User: The target is an ACT domain-containing protein from a Deltaproteobacteria bacterium: METLKQLAVFVANRPGTLAQVCQRLAENGVNILGLSVADAVDHAVLRFVVDKPAVALHVLGDAGLLVVDSDIIALQLPNRPGQLSELGRIFAEAGINIEYAYGGMGAPDRIGTLFVKVADIEKAREAVAKSGLETPGK

The starting binder is a nanobody, numbered sequentially rather than by an antibody scheme: QVQLVETGGGLVQPGGSLRLSCTASGFTVYSNYMTWYRQAPGKQRELVAVILAYEDKSNYTDSVRGRFTISRDNTKNMVYLQMNSLKPEDTAVYYCNVFGSSSWGQGTQVTVSS

This is the structural model for those sequences.
Amino acid sequence: METLKQLAVFVANRPGTLAQVCQRLAENGVNILGLSVADAVDHAVLRFVVDKPAVALHVLGDAGLLVVDSDIIALQLPNRPGQLSELGRIFAEAGINIEYAYGGMGAPDRIGTLFVKVADIEKAREAVAKSGLETPGK
Amino acid sequence: QVQLVETGGGLVQPGGSLRLSCTASGFTVYSNYMTWYRQAPGKQRELVAVILAYEDKSNYTDSVRGRFTISRDNTKNMVYLQMNSLKPEDTAVYYCNVFGSSSWGQGTQVTVSS
Repeated sequence: METLKQLAVFVANRPGTLAQVCQRLAENGVNILGLSVADAVDHAVLRFVVDKPAVALHVLGDAGLLVVDSDIIALQLPNRPGQLSELGRIFAEAGINIEYAYGGMGAPDRIGTLFVKVADIEKAREAVAKSGLETPGK
Repeated sequence: QVQLVETGGGLVQPGGSLRLSCTASGFTVYSNYMTWYRQAPGKQRELVAVILAYEDKSNYTDSVRGRFTISRDNTKNMVYLQMNSLKPEDTAVYYCNVFGSSSWGQGTQVTVSS
């Protein structure tokens, strides 16, 4: 389990807006590790996990975008039936609410990365460690 | 139904302060991205401040950074905008909203004049 920075970027929901943000990140050597779009009629929240969050904050802020950073956990999970149910059960038993999650599980039987937002990251770290959720063959 | 009621606007001298309040009903402010917008006469409505869902992290446009503070009270289901060091350029109707919503309250007028 890793703790990474997520950037929430608040944009007008127009054609090409996501591409423009992504291109600006690419031009500054920032790689996107995860992406989620929460879309509405006139506006969107773009959620990015990036390899260089300090650079991304600076670049997007200089472009006049509203950006807020927060901590998010990254879990390495095999793409098998029941893995997300097991995560949900482990966190529920530990009293951990999953506020939201996104990412890709990859091809079947491959390891995927799930980004999970929780209030208490250290409590989540302990629950994951005790459960063996990221242990191969579990 | 989603409802938003803005209060706390008024006439204030430059350098003054106001605290705007937003009462939300029909949804929970904690689980939503909450925002303040403003609209000056003859201009488009602009996003001024945002506070994240589930945490008290916020950000602002450059024109208000360091002067305005967005906050919320989850017990009362309310959002606030503390406005300090007010300038004539801050004169506008102020609206709170759930980010991305096209449903607007009446807003509250803020007038900053000498």

Where do they meet?

Expert: Mostly along the target's strands. Binder Y33, V50, L52 and F99 gather around target F10, which forms a hydrophobic patch with V45, L66 and V68. Polar target residues, including H43, R47, E99 and K117, also meet the binder. All structures here are computed, and each verdict on binding is predicted from the modeled interface, not measured.

User: With the starting design as the baseline, what does L52Y in CDR2 do?

Expert: It ranks lower. Leucine rests against target F10 and V68, whereas the tyrosine variant has no reliable placement. The larger ring may not fit there.

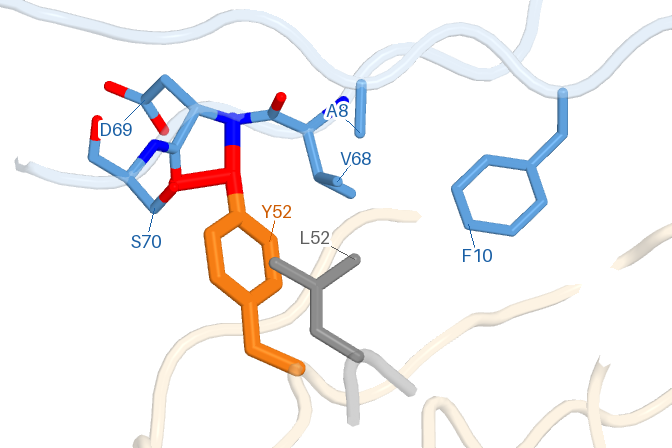
L52Y is shown with the old side chain gray, the new one orange, and target A8, F10, V68, D69 and S70 blue. In every panel, a dashed line is a polar contact in that particular model; only those that persist from model to model count as bonds in the text.

User: What about G100R in CDR3?

Expert: It outperforms the start in silico and becomes the baseline. Glycine grazes target A40 and V41, and arginine only grazes D39 and V41. Elsewhere, binder Y33 settles against target R47, while binder N59 leaves target L66. A positive charge near the acidic D39 may help, though no salt bridge appears.

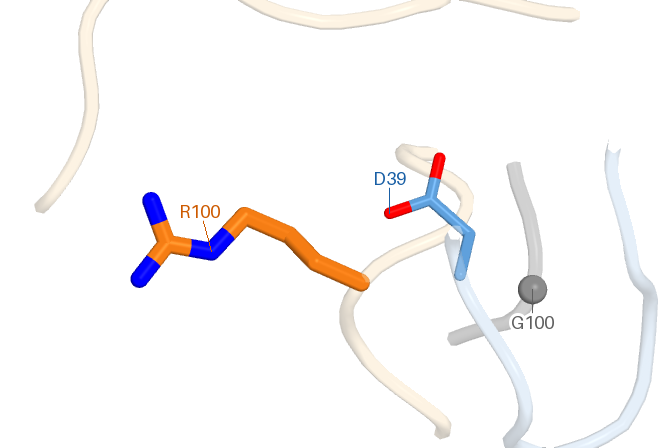
G100R is shown near target D39, with the old binder laid onto the new pose.

User: And the neighboring substitution, F99Q?

Expert: The calculation strongly favors it, so it joins G100R in the baseline. Phenylalanine touches target F10, D39, H43, A44 and V45, and glutamine keeps only H43 and V45. However, binder T35 now reaches target F10, and binder W104 hydrogen-bonds to target D42. Removing the bulky ring may let the surrounding surface seat better.

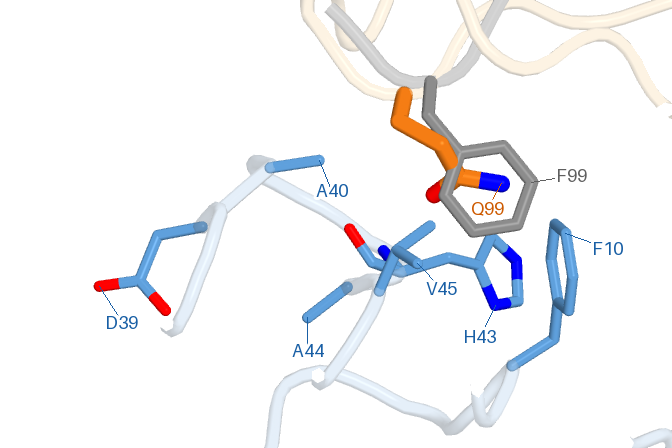
F99Q is shown with target F10, D39, H43, A44 and V45.

User: How does N97R, also in CDR3, fare?

Expert: It ranks far lower. Asparagine has only a glancing contact with target H43. Arginine forms a salt bridge with target D42, but binder W104 trades its hydrogen bond to D42 for simple packing. The two may compete for that carboxylate, so a new salt bridge need not be a gain.

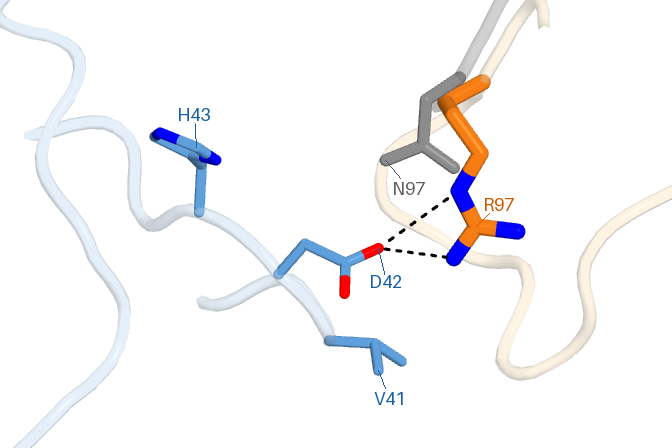
N97R is shown beside target V41, D42 and H43.

User: What happens with I51E+L52I in CDR2?

Expert: The pair underperforms badly in silico. I51 brushes target F10, while glutamate finds no lasting partner. At position 52, isoleucine keeps target V68 but exchanges F10 for S70. Among other rearrangements, binder T35 loses target F10 and binder Y54 loses target Y100. The new charge or the altered branching could be responsible, and this trial cannot separate them.

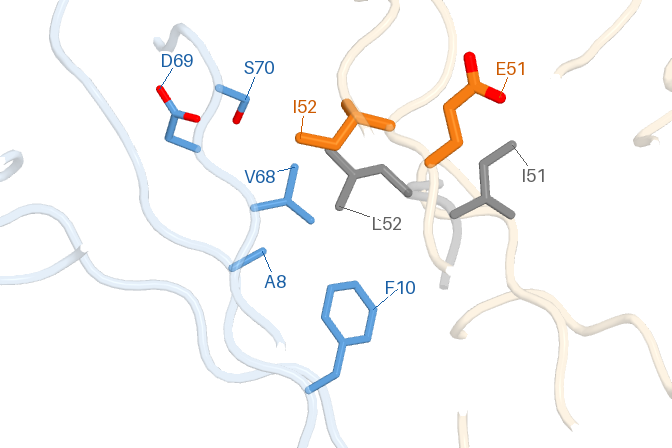
I51E+L52I is shown with target A8, F10, V68, D69 and S70.

User: And Y54G+Q99F, spanning CDR2 and CDR3?

Expert: By the model, this variant is much less likely to bind. In the baseline, binder Y54 lies against target E99 and Y100, and binder Q99 against target H43 and V45. The variant has no dependable pose to compare. It reverses the favored F99Q and removes an aromatic contact, so both substitutions may contribute.

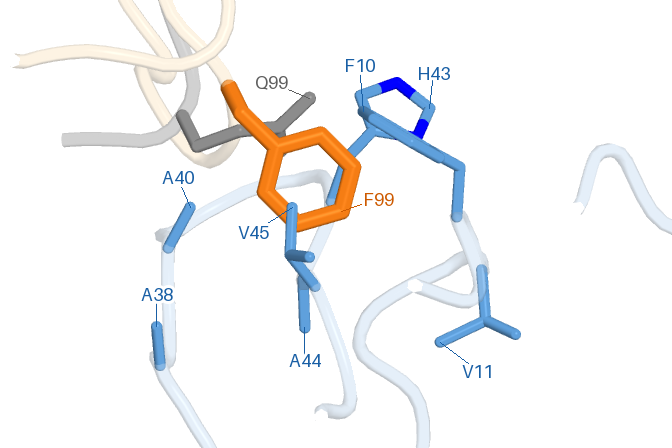
Q99F is shown near target F10, H43 and V45, with the variant laid onto the earlier design's pose.

User: What about Y33H+Q99F, which brings in CDR1?

Expert: It is strongly disfavored by the calculation. Binder Y33 touches target F10, V45 and R47 and hydrogen-bonds to R47, but the variant's placement is too uncertain to assign new contacts. Because phenylalanine also returns at 99, the effect of histidine alone is unknown.

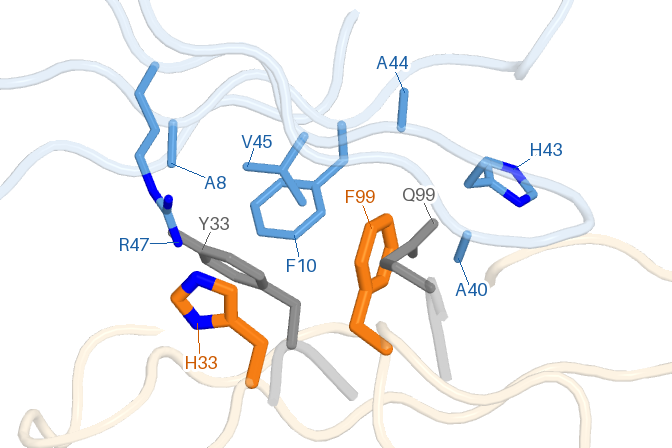
Y33H+Q99F is shown with target F10, H43, V45 and R47.

User: How does S58T in CDR2 compare?

Expert: It ranks far below the baseline. Serine and threonine both just skim target V68. Elsewhere, binder T35 loses target F10, and binder E55 loses a hydrogen bond to target S70. The extra methyl might disturb the local backbone, but its own contacts do not explain so large a drop.

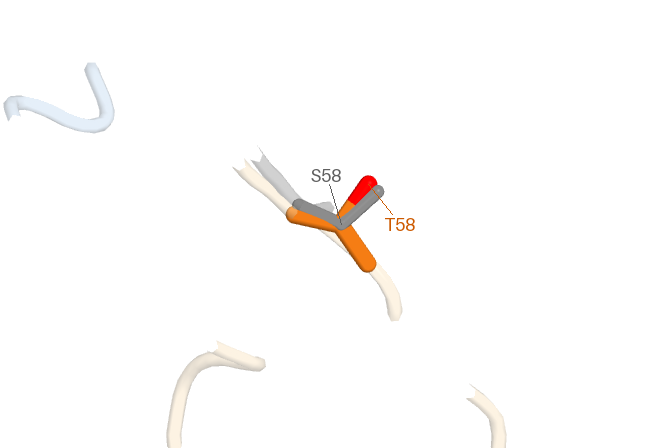
S58T is shown with no target residue close enough to draw.

User: What does Y54Q do?

Expert: It underperforms by a wide margin in silico. Tyrosine's packing against target E99 and Y100 gives way to faint contact with E99 and A119, and the pose shifts. Binder R45 gains a salt bridge to target D42, but binder Y33 loses target R47, and the hydrogen bond from binder E55 to target S70 breaks. The broad ring may help set the binder's orientation.

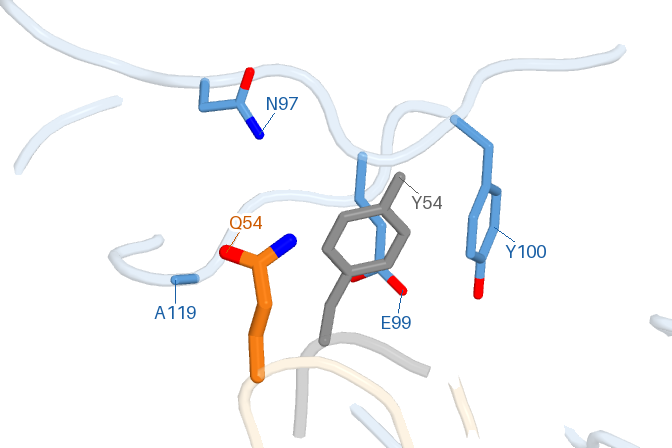
Y54Q is shown with target N97, E99, Y100 and A119.

User: And R100K in CDR3?

Expert: The calculation heavily disfavors it. Neither residue holds a steady target contact in this comparison, yet binder T35, E55 and Q99 lose contacts with target F10, S70 and V45, respectively. Positive charge alone therefore seems insufficient to explain arginine's advantage, which may be indirect.

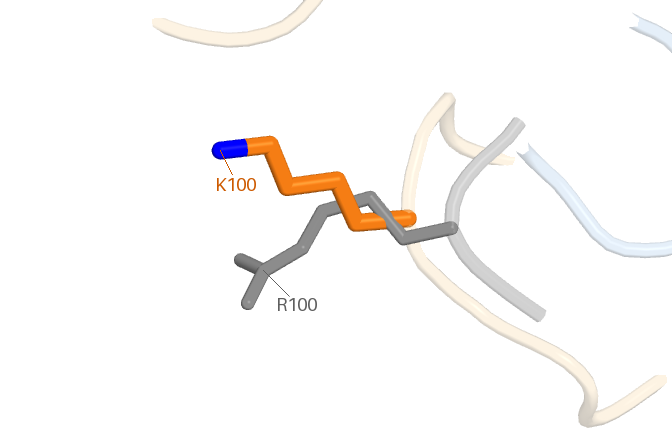
R100K is shown with no target residue within drawing range.

User: What comes of Y33D+Q99V?

Expert: It ranks far higher, making the baseline Y33D+Q99V+G100R. Aspartate still touches target F10 and V45, and replaces tyrosine's hydrogen bond to target R47 with a salt bridge. Valine keeps target H43 and V45 and adds A38 and D39, while binder K57 gains packing against target S70. Charge pairing and a compact hydrophobic fit are both plausible reasons, but neither substitution is tested alone.

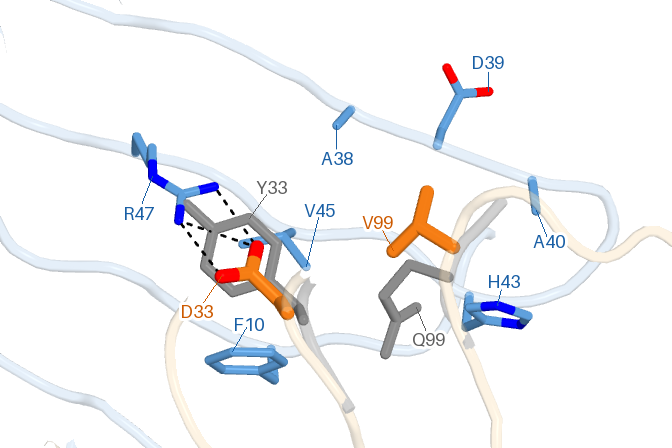
Y33D+Q99V is shown with target F10, A38, D39, H43, V45 and R47.

User: How does Y54N+K57N in CDR2 do against that baseline?

Expert: It is far less likely to bind, by the model. Binder N54 touches and hydrogen-bonds to target E99 but lacks tyrosine's contact with Y100. Binder N57 keeps the hydrogen bond to the backbone of target D69 and removes a like charge near target K5, but gives up packing against S70. The lost surface may outweigh the polar gains, though each substitution's share is unclear.

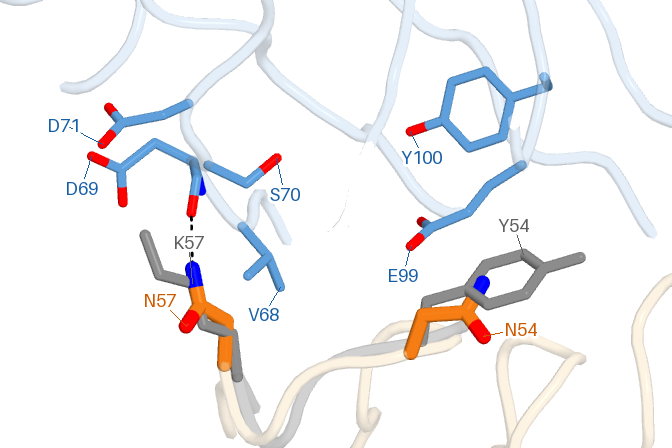
Y54N+K57N is shown with target D69, S70, E99 and Y100.

User: What about N59G, further along CDR2?

Expert: It ranks about level, and the baseline stays. Asparagine's hydrogen bond to the backbone of target V67 disappears, leaving glycine in light contact with L66 and V68. Binder T61 also loses target L66, and binder V99 loses target V45. That hydrogen bond appears dispensable.

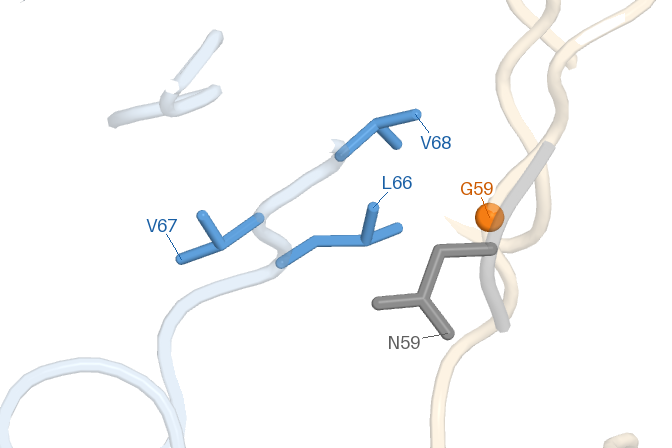
N59G is shown beside target L66, V67 and V68.

User: And A53S+Y54V in the same loop?

Expert: This pair underperforms in silico. Alanine grazes target R47, and serine grazes R47 and Y100. Valine keeps target E99 but packs against A119 in place of Y100. Binder Y30 gains packing and a hydrogen bond with target E99, while binder E55 loses its bond to target S70. The new contacts may partly offset the missing ring, but the two substitutions cannot be judged separately.

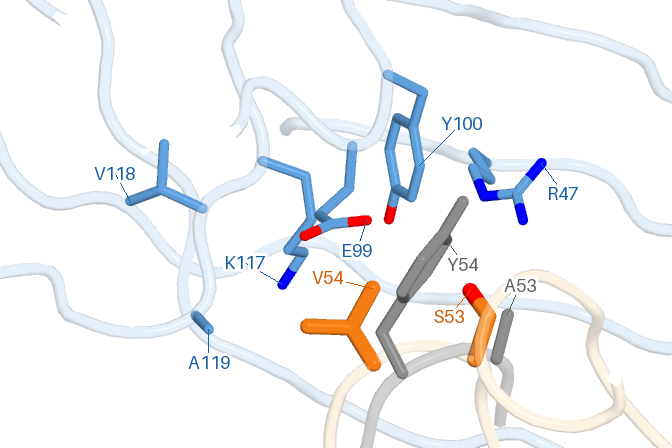
A53S+Y54V is shown with target R47, E99, Y100 and A119.

User: How does L52A fare?

Expert: It is sharply disfavored by the calculation. Alanine keeps leucine's contact with target V68 but falls short of F10. Despite some gains elsewhere, binder D33 loses its salt bridge to target R47, and binder Y54 loses target Y100. Leucine probably fills a hydrophobic space that keeps its neighbors aligned.

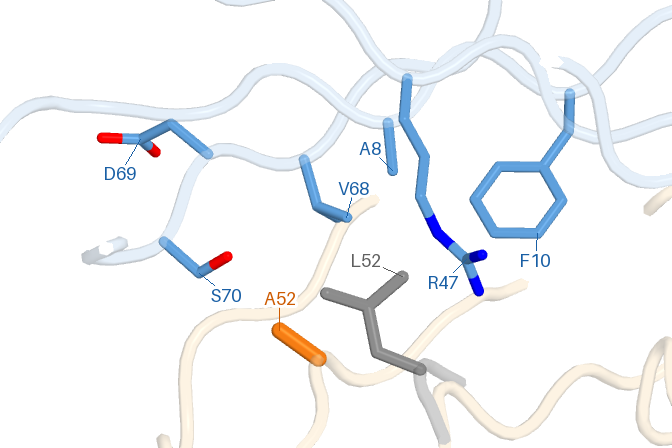
L52A is shown with target F10, R47, V68 and S70.

User: What does V98A in CDR3 do?

Expert: The ranking is essentially unchanged, so the baseline keeps valine. Both residues hydrogen-bond to target H43 through their own backbone, which may explain why the side chain can shrink. Packing of binder T61 against target L66 and binder V99 against target V45 again lapses at little apparent cost.

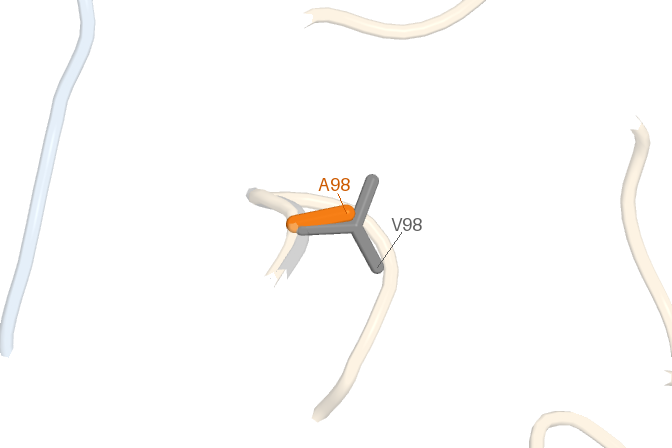
V98A is shown with no target residue near enough to draw.

User: What about Y54G on its own?

Expert: It ranks much lower. Glycine loses target Y100 and scarcely reaches E99. Binder L52, K57 and T61 also lose packing against target F10, S70 and L66, respectively, and a new salt bridge from binder R45 to target D42 does not compensate. Removing the ring and adding flexibility may loosen the whole CDR2 face.

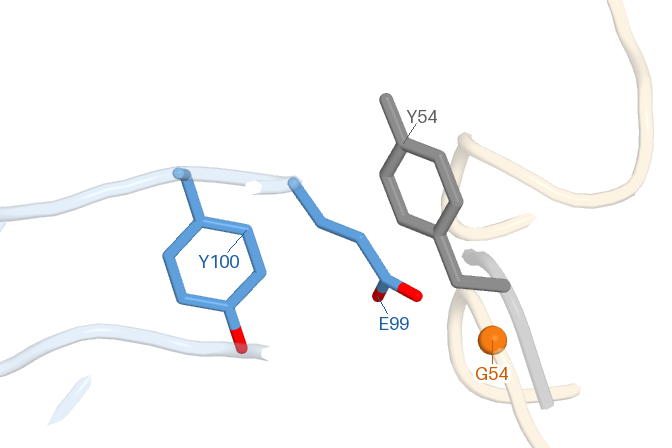
Y54G is shown with target E99 and Y100.

User: And D33W in CDR1?

Expert: The model makes it far less likely to bind. Aspartate sits against target F10 and V45 and pairs with R47, while the tryptophan variant cannot be placed with confidence. Lost charge and added bulk are both plausible causes.

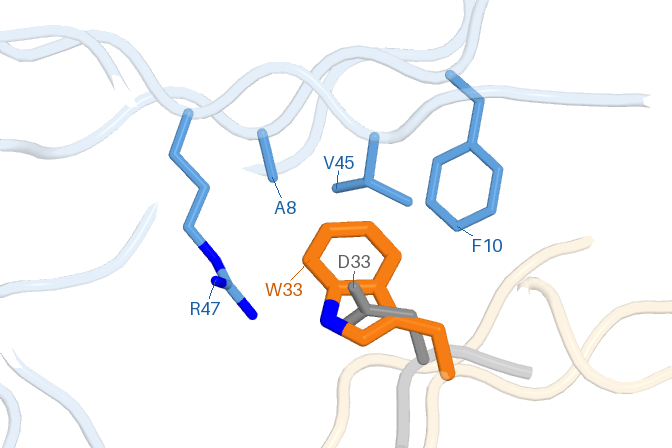
D33W is shown with target A8, F10, V45 and R47.

User: Which design ranks highest overall?

Expert: Y33D+Q99V+G100R, which far outperforms the start in silico and has a confidently predicted interface: QVQLVETGGGLVQPGGSLRLSCTASGFTVYSNDMTWYRQAPGKQRELVAVILAYEDKSNYTDSVRGRFTISRDNTKNMVYLQMNSLKPEDTAVYYCNVVRSSSWGQGTQVTVSS

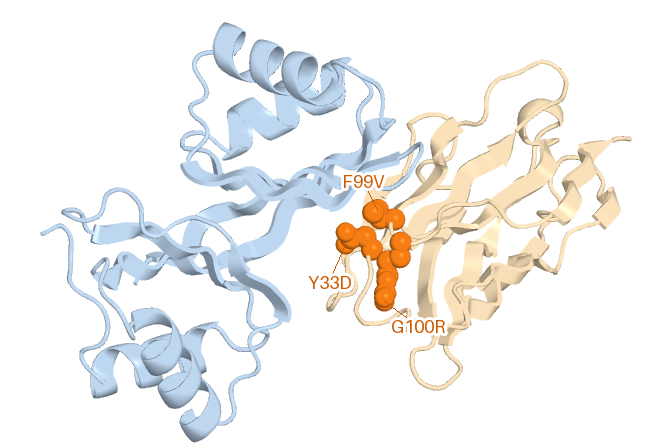
The whole final complex is shown with the target pale blue, the binder pale orange, and side chains that differ from the start as orange spheres.

User: What does this target want from a binder?

Expert: The predictions favor close coverage of the hydrophobic patch around target F10, with polar partners at its edges. At binder position 52, leucine spans target F10 and V68, and is preferred to both alanine and tyrosine. At 54, tyrosine lies against target E99 and Y100, and every variant replacing it ranks lower.

Aspartate at binder 33, facing target R47, and a compact valine at 99, against target H43 and V45, are favored as a pair. Arginine at binder 100 and serine at 58 are also preferred, for reasons the contacts leave unclear. Binder E55 pairs with target S70 and K117, and binder W104 with target D42, though neither is tested directly. Binder positions 59 and 98 each tolerate a smaller residue.

The predictions argue against large rings at binder 52 and 99, tryptophan at 33, and giving up established contacts for a salt bridge to target D42.